Student: The target is a polyketide cyclase from Kibdelosporangium.

Target sequence: MVTSIVIDAPPDRVWHVLTAFDQYGRWHPTLEIRRGEPVPGSPIQMRIAAGTAAERAAEGTVLEATANHVLSWEGGMPGLLYGHHRFELAEQDGRTHLTNRESFTGSMVAEVMAGGREVLLAEFDAANQALKAYAEA

Starting antibody Fv: VH: QVQLVQSGAEVRKPGASVKVSCKASGDNFIAYKISWVRQAPGQGLEWMGGIIPLFKTTNYAQAFQGRVTITANESTSTAYMELSSLRSEDTAIYYCARNLALWETIGYWGAGTLVTVSS VL: DIQMTQSPSTLSASIGDRVTITCRASEGISNLLAWYQQKPGKAPKLLIYKASTLQSGAPSRFSGSGSGTDFTLTISSLQPDDFATYYCQQYKAKSLTFGGGTKLEIK

A model of the two together, with the target as the first chain:
Amino acid sequence: MVTSIVIDAPPDRVWHVLTAFDQYGRWHPTLEIRRGEPVPGSPIQMRIAAGTAAERAAEGTVLEATANHVLSWEGGMPGLLYGHHRFELAEQDGRTHLTNRESFTGSMVAEVMAGGREVLLAEFDAANQALKAYAEA
Amino acid sequence: QVQLVQSGAEVRKPGASVKVSCKASGDNFIAYKISWVRQAPGQGLEWMGGIIPLFKTTNYAQAFQGRVTITANESTSTAYMELSSLRSEDTAIYYCARNLALWETIGYWGAGTLVTVSS
Amino acid sequence: DIQMTQSPSTLSASIGDRVTITCRASEGISNLLAWYQQKPGKAPKLLIYKASTLQSGAPSRFSGSGSGTDFTLTISSLQPDDFATYYCQQYKAKSLTFGGGTKLEIK
């Protein structure tokens, strides 16, 4: 699952917003980060789809935090439903091309993704738009 | 084919508790929300709360917070609703219900369990 | 909680009539609105979800419309089997709420 957006701000500005885990509630429409640091190996605790009928907790680990380039983490229920989330930043004429992707593994993926793919894509697009608005302000 | 089989009718005195069960047939029990909805005689539908076992997420309606406990046993594909400190106005039919799909609304309903609270 | 206001509470109609039932949310719920039919002594039955998607097995004379705060259920030509109570329900918030119901009776 992959979405992208062009943000009219340099990559270091976008990076600062993405790595301020304690500030996600100020801009992100549905994700809160309850615990974690933007460093590889850090545990991360999230509330996903916050305030909606699909609200759920997720726990995992930060995988990569390469300044101005890649932020990724993994989380969920190993063997059942486990996500790998990746933000990729590329500079584009003083702007940032953001790629926002997630893949899932586990025995329940097919069942969860039945009807859920469109919901997740809409959440990713809304989050990309919110990040753009926040980073450009 | 989803079927939800509920436990039988219950009679309780005020101040007691009641626990209703709901056994779900079909695959992938843990991936679906099980909700509990009650209906007092001649009244409308009232959502009490629900559970998504896969996410270990339980939500309760504000009116029932502190009195209702919803649990699930994944090995038996069974959800439970326990209501404590019963009052006569808790006399109702209690339905369990499963979402049509994880991200959708309620699509399948049990037949209901009558709980009568009388002194 | 999101309050759902349903009107009318009771509706009398004849076989063959076009019937419209309305539902208003206290705040925007996008298209996350469902309609249920309930007959006496029976559990509710899903008719429509996502405001306008007809559930498999529901008669094509049922349709739903609306988004945001204002929604309608329409029965294009009322049949004897349609005399029941109808409930709207939002599923945007984690706390689900139902409308008060519309009892559809024979005139």
């Amino acid at each position: 699952m992959v979405t992208s957006i062009v943000i009219d701000a340099p990559p270091d500005r976008v990076w600062h917003v993405l790595t301020a885990f304690d500030q996600y509630g100020r801009w992100h429409p549905t994700l809160e980060i309850r615990r974690g640091e933007p460093v590889p190996g850090s545990p991360i605790q999230m509330r996903i789809a916050a305030g909606t009928a699909a609200e759920r907790a997720a726990e995992g680990t930060v995988l990569e935090a390469t300044a101005n380039h890649v932020l990724s983490w993994e989380g969920g229920m190993p063997g059942l439903l486990y996500g790998h989330h990746r933000f990729e930043l590329a500079e584009q004429d003083g702007r940032t091309h953001l790629t926002n992707r997630e893949s899932f593994t586990g025995s329940m993926v097919a069942e969860v993704m039945a009807g859920g793919r469109e919901v997740l894509l809409a959440e990713f697009d809304a989050a990309n738009q919110a990040l753009k608005a926040y980073a450009e302000a | 084919q989803v079927q939800l089989v509920q436990s039988g009718a219950e009679v309780r005195k005020p101040g007691a508790s009641v626990k209703v069960s709901c056994k779900a047939s079909g695959d992938n029990f843990i991936a679906y929300k099980i909700s509990w909805v009650r209906q007092a005689p001649g009244q409308g539908l009232e959502w009490m709360g629900g559970i998504i076992p896969l996410f270990k997420t339980t939500n309760y309606a504000q009116a029932f917070q502190g009195r209702v406990t919803i649990t699930a046993n994944e090995s038996t594909s069974t959800a439970y609703m326990e209501l404590s400190s019963l009052r006569s106005e808790d006399t109702a039919i209690y339905y369990c219900a499963r979402n049509l799909a994880l991200w959708e609304t309620i699509g399948y309903w049990g037949a209901g369990t009558l709980v009568t609270v009388s002194s | 909680d999101i309050q759902m206001t349903q009107s009318p509470s009771t509706l009398s109609a004849s076989i063959g009539d076009r019937v419209t039932i309305t539902c208003r949310a206290s705040e925007g719920i996008s298209n996350l609105l469902a309609w249920y039919q309930q007959k006496p002594g029976k559990a509710p039955k899903l008719l429509i979800y996502k405001a306008s998607t007809l559930q498999s097995g529901a008669p094509s004379r049922f349709s739903g419309s609306g988004s945001g705060t204002d929604f309608t259920l329409t029965i294009s030509s009322l049949q004897p089997d349609d005399f029941a109570t109808y409930y709207c329900q939002q599923y945007k918030a984690k706390s689900l709420t139902f409308g008060g119901g519309t009892k559809l009776e024979i005139k």

Tutor: Every structure and change in binding described here is a computed prediction, not a measurement.

Student: Numbering sequentially along the heavy chain (HC) and light chain (LC), the first step is HC Y32H + LC K92F. Stronger binder, weaker binder, or no change?

Tutor: Weaker binder, by prediction. In the parent sequence, our best so far, HC Tyr32 lies against target Glu111 and hydrogen-bonds to it, while LC Lys92 shares a backbone hydrogen bond with target Ala53. The variant cannot be placed reliably, and neither edit can be blamed separately.

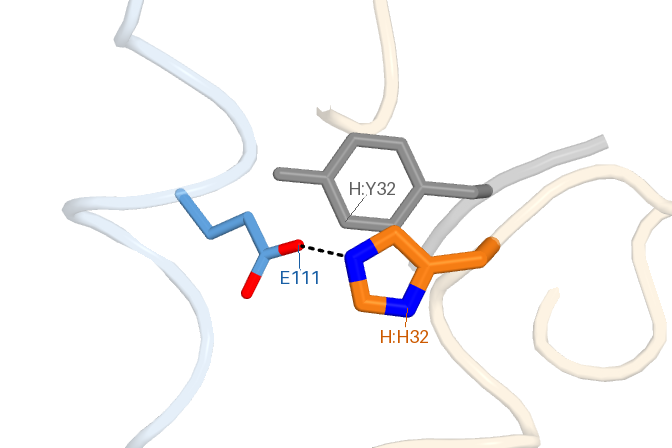
HC Y32H beside target Glu111, with the old side chain gray, the new one orange and the target blue. These views use one predicted model apiece and draw its polar contacts as dashes; the text goes by what most predictions agree on, which may be fewer bonds.

Student: How does HC A31W compare with the parent sequence in affinity?

Tutor: It is predicted to fall far short. HC Ala31 only grazes target Met108 and Glu111. Tryptophan may be too bulky beside that helix, though there is no trustworthy structure to check.

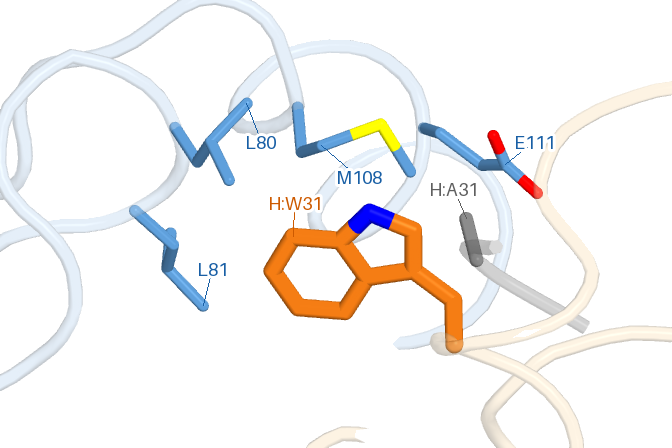
HC A31W with target Leu80, Leu81, Met108 and Glu111.

Student: Would HC K33I strengthen the grip?

Tutor: No, the modelled grip weakens. HC Lys33 just brushes target Ala53, and the isoleucine's position is uncertain. So faint a contact does little to explain the loss.

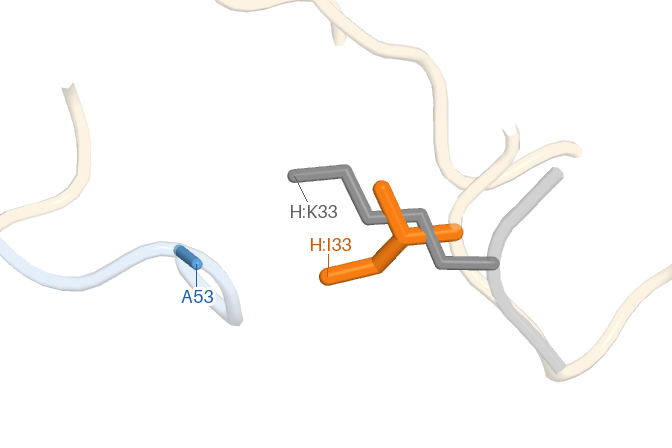
HC K33I with target Ala53.

Student: Sort HC L102Q for me: stronger, weaker or unchanged?

Tutor: Much weaker, as computed. HC Leu102 rests against target Val112. The variant gives no dependable structure, but a polar amide is probably a poor replacement for leucine against this nonpolar side chain.

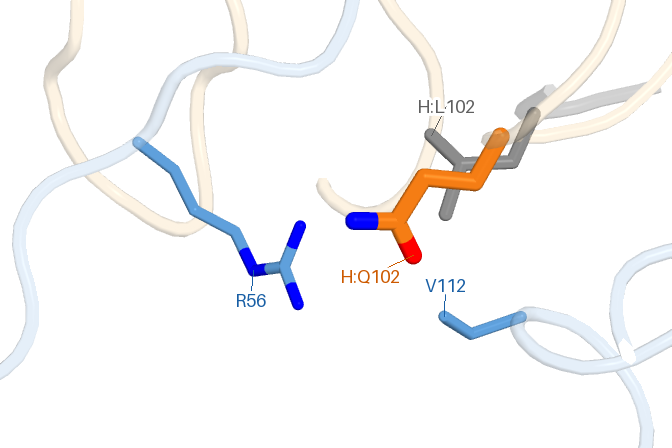
HC L102Q with target Arg56 and Val112.

Student: How does HC I30V + HC W103R measure up?

Tutor: Its predicted affinity falls short. HC Ile30 touches target Leu80. HC Trp103 spreads across target Ala54, Arg56, Val112, Gly116 and Val119, and hydrogen-bonds to the Val112 backbone. The new arrangement is unclear. Arginine would replace a broad ring with a positive charge near target Arg56, but the shorter valine could also contribute.

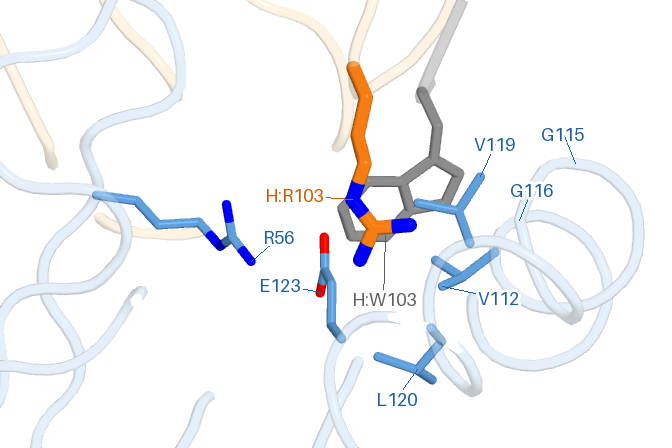
HC W103R with target residues including Arg56, Val112, Gly116 and Val119.

Student: Would HC N28S tighten the hold?

Tutor: Yes, predicted binding strengthens, and this becomes the parent sequence. HC Asn28 leans on target Met108, whereas the smaller serine only skims Met108 and Glu111. Elsewhere, HC Lys33 gains a hydrogen bond to the target Ala53 backbone, HC Leu102 meets target Arg56, and LC Lys94 forms a backbone hydrogen bond with target Gly51, though HC Ile30 leaves target Leu80. The benefit may come from letting the loops settle differently.

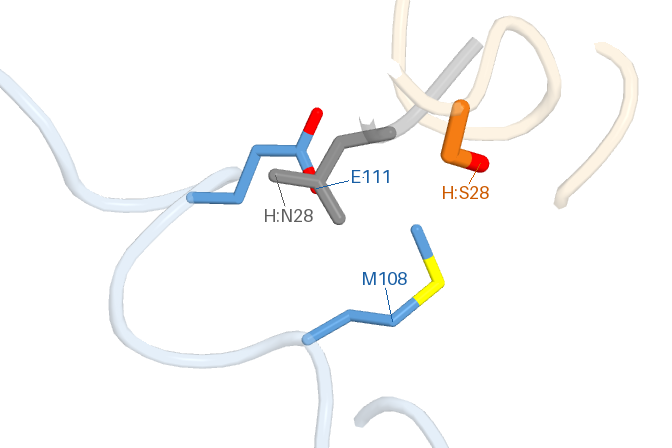
HC N28S with target Met108 and Glu111.

Student: Is HC N59Y stronger, weaker or the same?

Tutor: Weaker, in the prediction. HC Asn59 hardly reaches target Glu55, while tyrosine lies against it and hydrogen-bonds to its backbone. HC Trp103 also picks up target Gly115, but HC Leu102 loses target Arg56. These contacts don't clearly explain the decline, so added contacts alone are a poor guide.

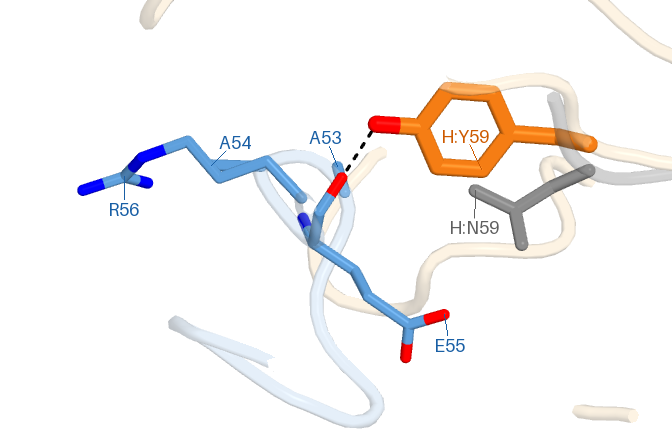
HC N59Y with target Ala53, Ala54, Glu55 and Arg56.

Student: Where does HC F55Y + LC K94Y stand against the parent sequence?

Tutor: Far below it in computed affinity. HC Phe55 sits against target Arg56 and Leu81. LC Lys94 runs along target Gly51 and Thr52, keeps its backbone bond to Gly51, and forms a salt bridge with target Glu55. No reliable complex emerges. Tyrosine cannot supply that positive charge, though the hydroxyl added at HC 55 might also be costly.

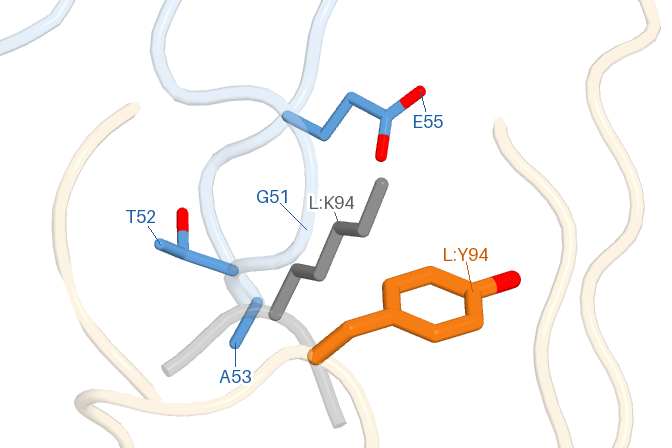
LC K94Y with target Gly51, Thr52, Ala53 and Glu55.

Student: Would HC Y32L + HC I52E improve the grip?

Tutor: No, it is expected to weaken sharply. HC Tyr32 hydrogen-bonds to target Glu111, and HC Ile52 lightly touches target Glu55 and Arg56. The new contacts are uncertain. Leucine lacks the hydroxyl and glutamate brings negative charge near target Glu55, but this step cannot separate the effects.

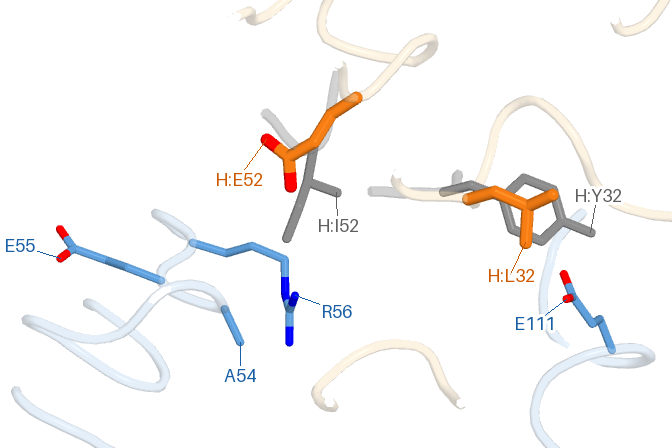
HC Y32L + HC I52E with target Ala54, Glu55, Arg56 and Glu111.

Student: And HC Y32L alone: stronger, weaker or no change?

Tutor: Essentially no predicted change, so the parent sequence stays. Leucine trades tyrosine's contacts with target Glu111 for a nonpolar one with target Val112. HC Arg98 now forms a salt bridge with that glutamate, HC Ala101 meets target Ala114, and HC Leu102 gains a backbone hydrogen bond with target Val112, while HC Leu54 loses target Leu80. These shifts seem to balance, which points to HC I52E as the trouble in the previous step, at least in that pairing.

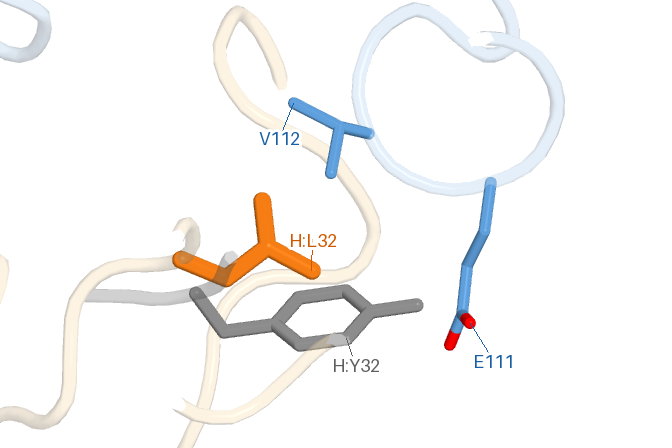
HC Y32L with target Glu111 and Val112.

Student: How does LC A93S + LC K94V compare?

Tutor: Its modelled affinity is far lower. LC Ala93 only brushes the target loop from Gly51 to Ala53, while LC Lys94 holds that loop and pairs with target Glu55. The variant has no convincing placement. Both steps that remove this lysine fare very poorly, suggesting its salt bridge matters, though each includes another edit.

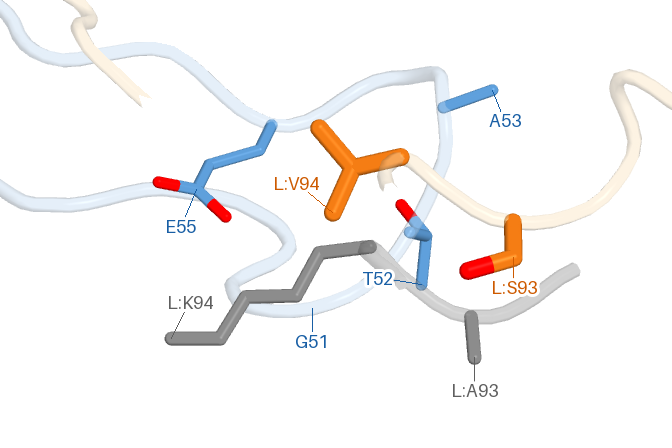
LC A93S + LC K94V with target Gly51, Thr52, Ala53 and Glu55.

Student: Would LC K92T strengthen binding?

Tutor: No, predicted binding drops steeply. LC Lys92 bonds to target Ala53 through its backbone, which threonine also has, so the contact alone doesn't explain this. A branched side chain might reshape the antibody loop, but the structure is too uncertain to tell.

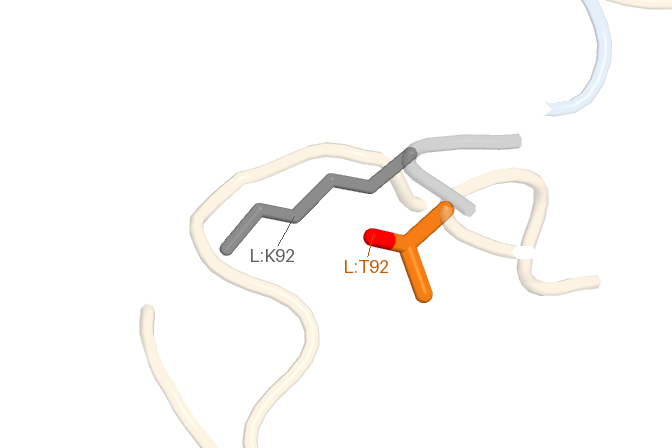
LC K92T, with no target residue near enough to be drawn.

Student: Which bin for HC L102F: stronger, weaker or unchanged?

Tutor: Stronger, by prediction, and it joins the parent sequence. HC Leu102 currently rests on target Arg56, and phenylalanine keeps that contact while also reaching target Val112. Given the glutamine result, a large nonpolar side chain appears to suit this gap.

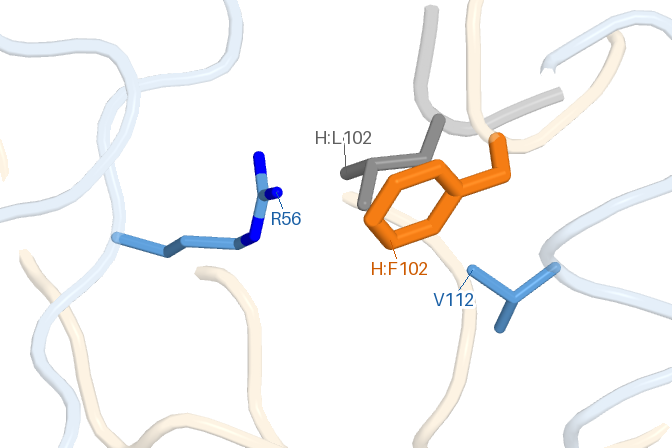
HC L102F with target Arg56 and Val112.

Student: How does HC L54I compare with that parent sequence?

Tutor: It matches closely in predicted affinity and is not kept. HC Leu54 nestles against target Met77, Leu80 and Leu81, and isoleucine retains Met77 and Leu81. This hydrophobic patch seems to tolerate either shape.

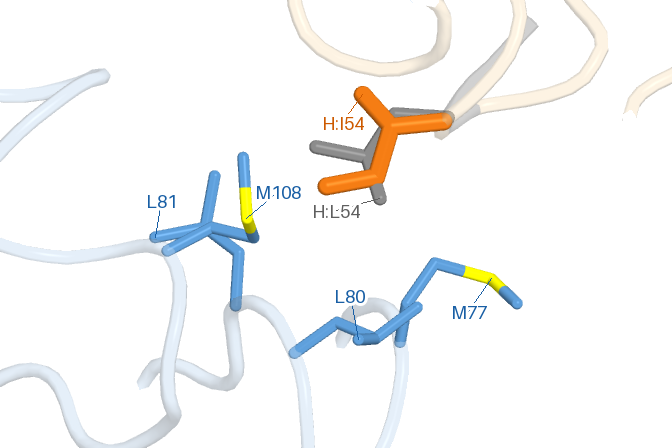
HC L54I with target Met77, Leu80, Leu81 and Met108.

Student: Would HC L54I + HC L100I strengthen the grip?

Tutor: Yes, computed binding strengthens, and both edits are kept. At HC 54, contact shifts from target Met77, Leu80 and Leu81 to Leu81 and Met108. HC 100 has no lasting target contact before or after. HC Ile30 gains target Met108 and HC Ala31 gains target Glu111, although HC Asp27 comes near that glutamate's like charge. Since HC L54I alone changes little, HC L100I probably helps indirectly, by itself or through the pairing.

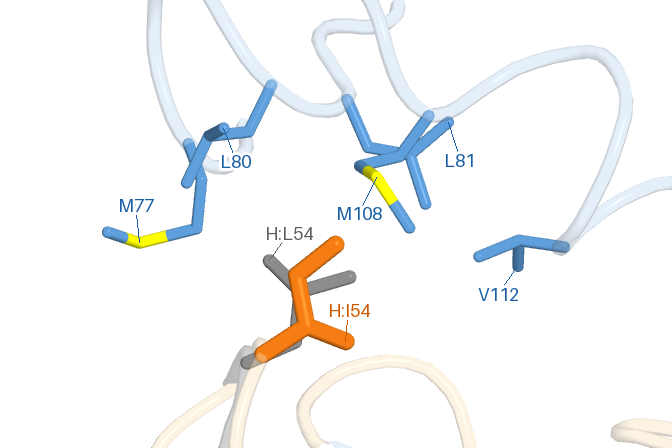
HC L54I with target Met77, Leu80, Leu81, Met108 and Val112.

Student: Which design is best overall?

Tutor: The one carrying HC N28S + HC L54I + HC L100I + HC L102F, which is predicted to bind far better than the start.

Final sequence: VH: QVQLVQSGAEVRKPGASVKVSCKASGDSFIAYKISWVRQAPGQGLEWMGGIIPIFKTTNYAQAFQGRVTITANESTSTAYMELSSLRSEDTAIYYCARNIAFWETIGYWGAGTLVTVSS VL: DIQMTQSPSTLSASIGDRVTITCRASEGISNLLAWYQQKPGKAPKLLIYKASTLQSGAPSRFSGSGSGTDFTLTISSLQPDDFATYYCQQYKAKSLTFGGGTKLEIK

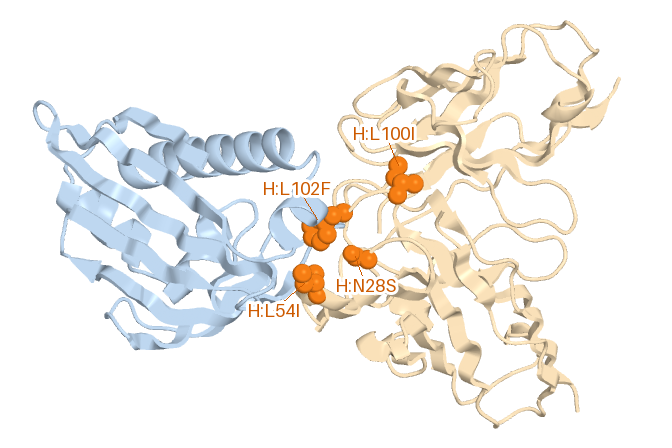
The final complex, with the target pale blue, the binder pale orange and side chains that differ from the start as orange spheres.

Student: What does this target want from a binder?

Tutor: The predictions favor a nonpolar core. HC Trp103 lies along the target helical stretch from Val112 to Leu120, HC Phe102 meets target Val112, and HC Phe55 covers target Arg56 and Leu81. Leucine or isoleucine suits HC 54, beside target Leu81.

Around that core, they favor lysine at LC 94 for target Glu55, and backbone hydrogen bonds from LC 92 to 94 to target Gly51 and Ala53. Near target Met108 and Glu111, they prefer small residues, serine at HC 28 and alanine at HC 31, while HC 32 accepts tyrosine or leucine. They also support keeping HC Lys33 and LC Lys92, and pairing HC Ile100 with HC Ile54.

They disfavor tryptophan at HC 31, tyrosine at HC 59 and glutamine at HC 102. On the less direct evidence of paired edits, they also argue against glutamate at HC 52 and against replacing HC Trp103 or LC Lys94.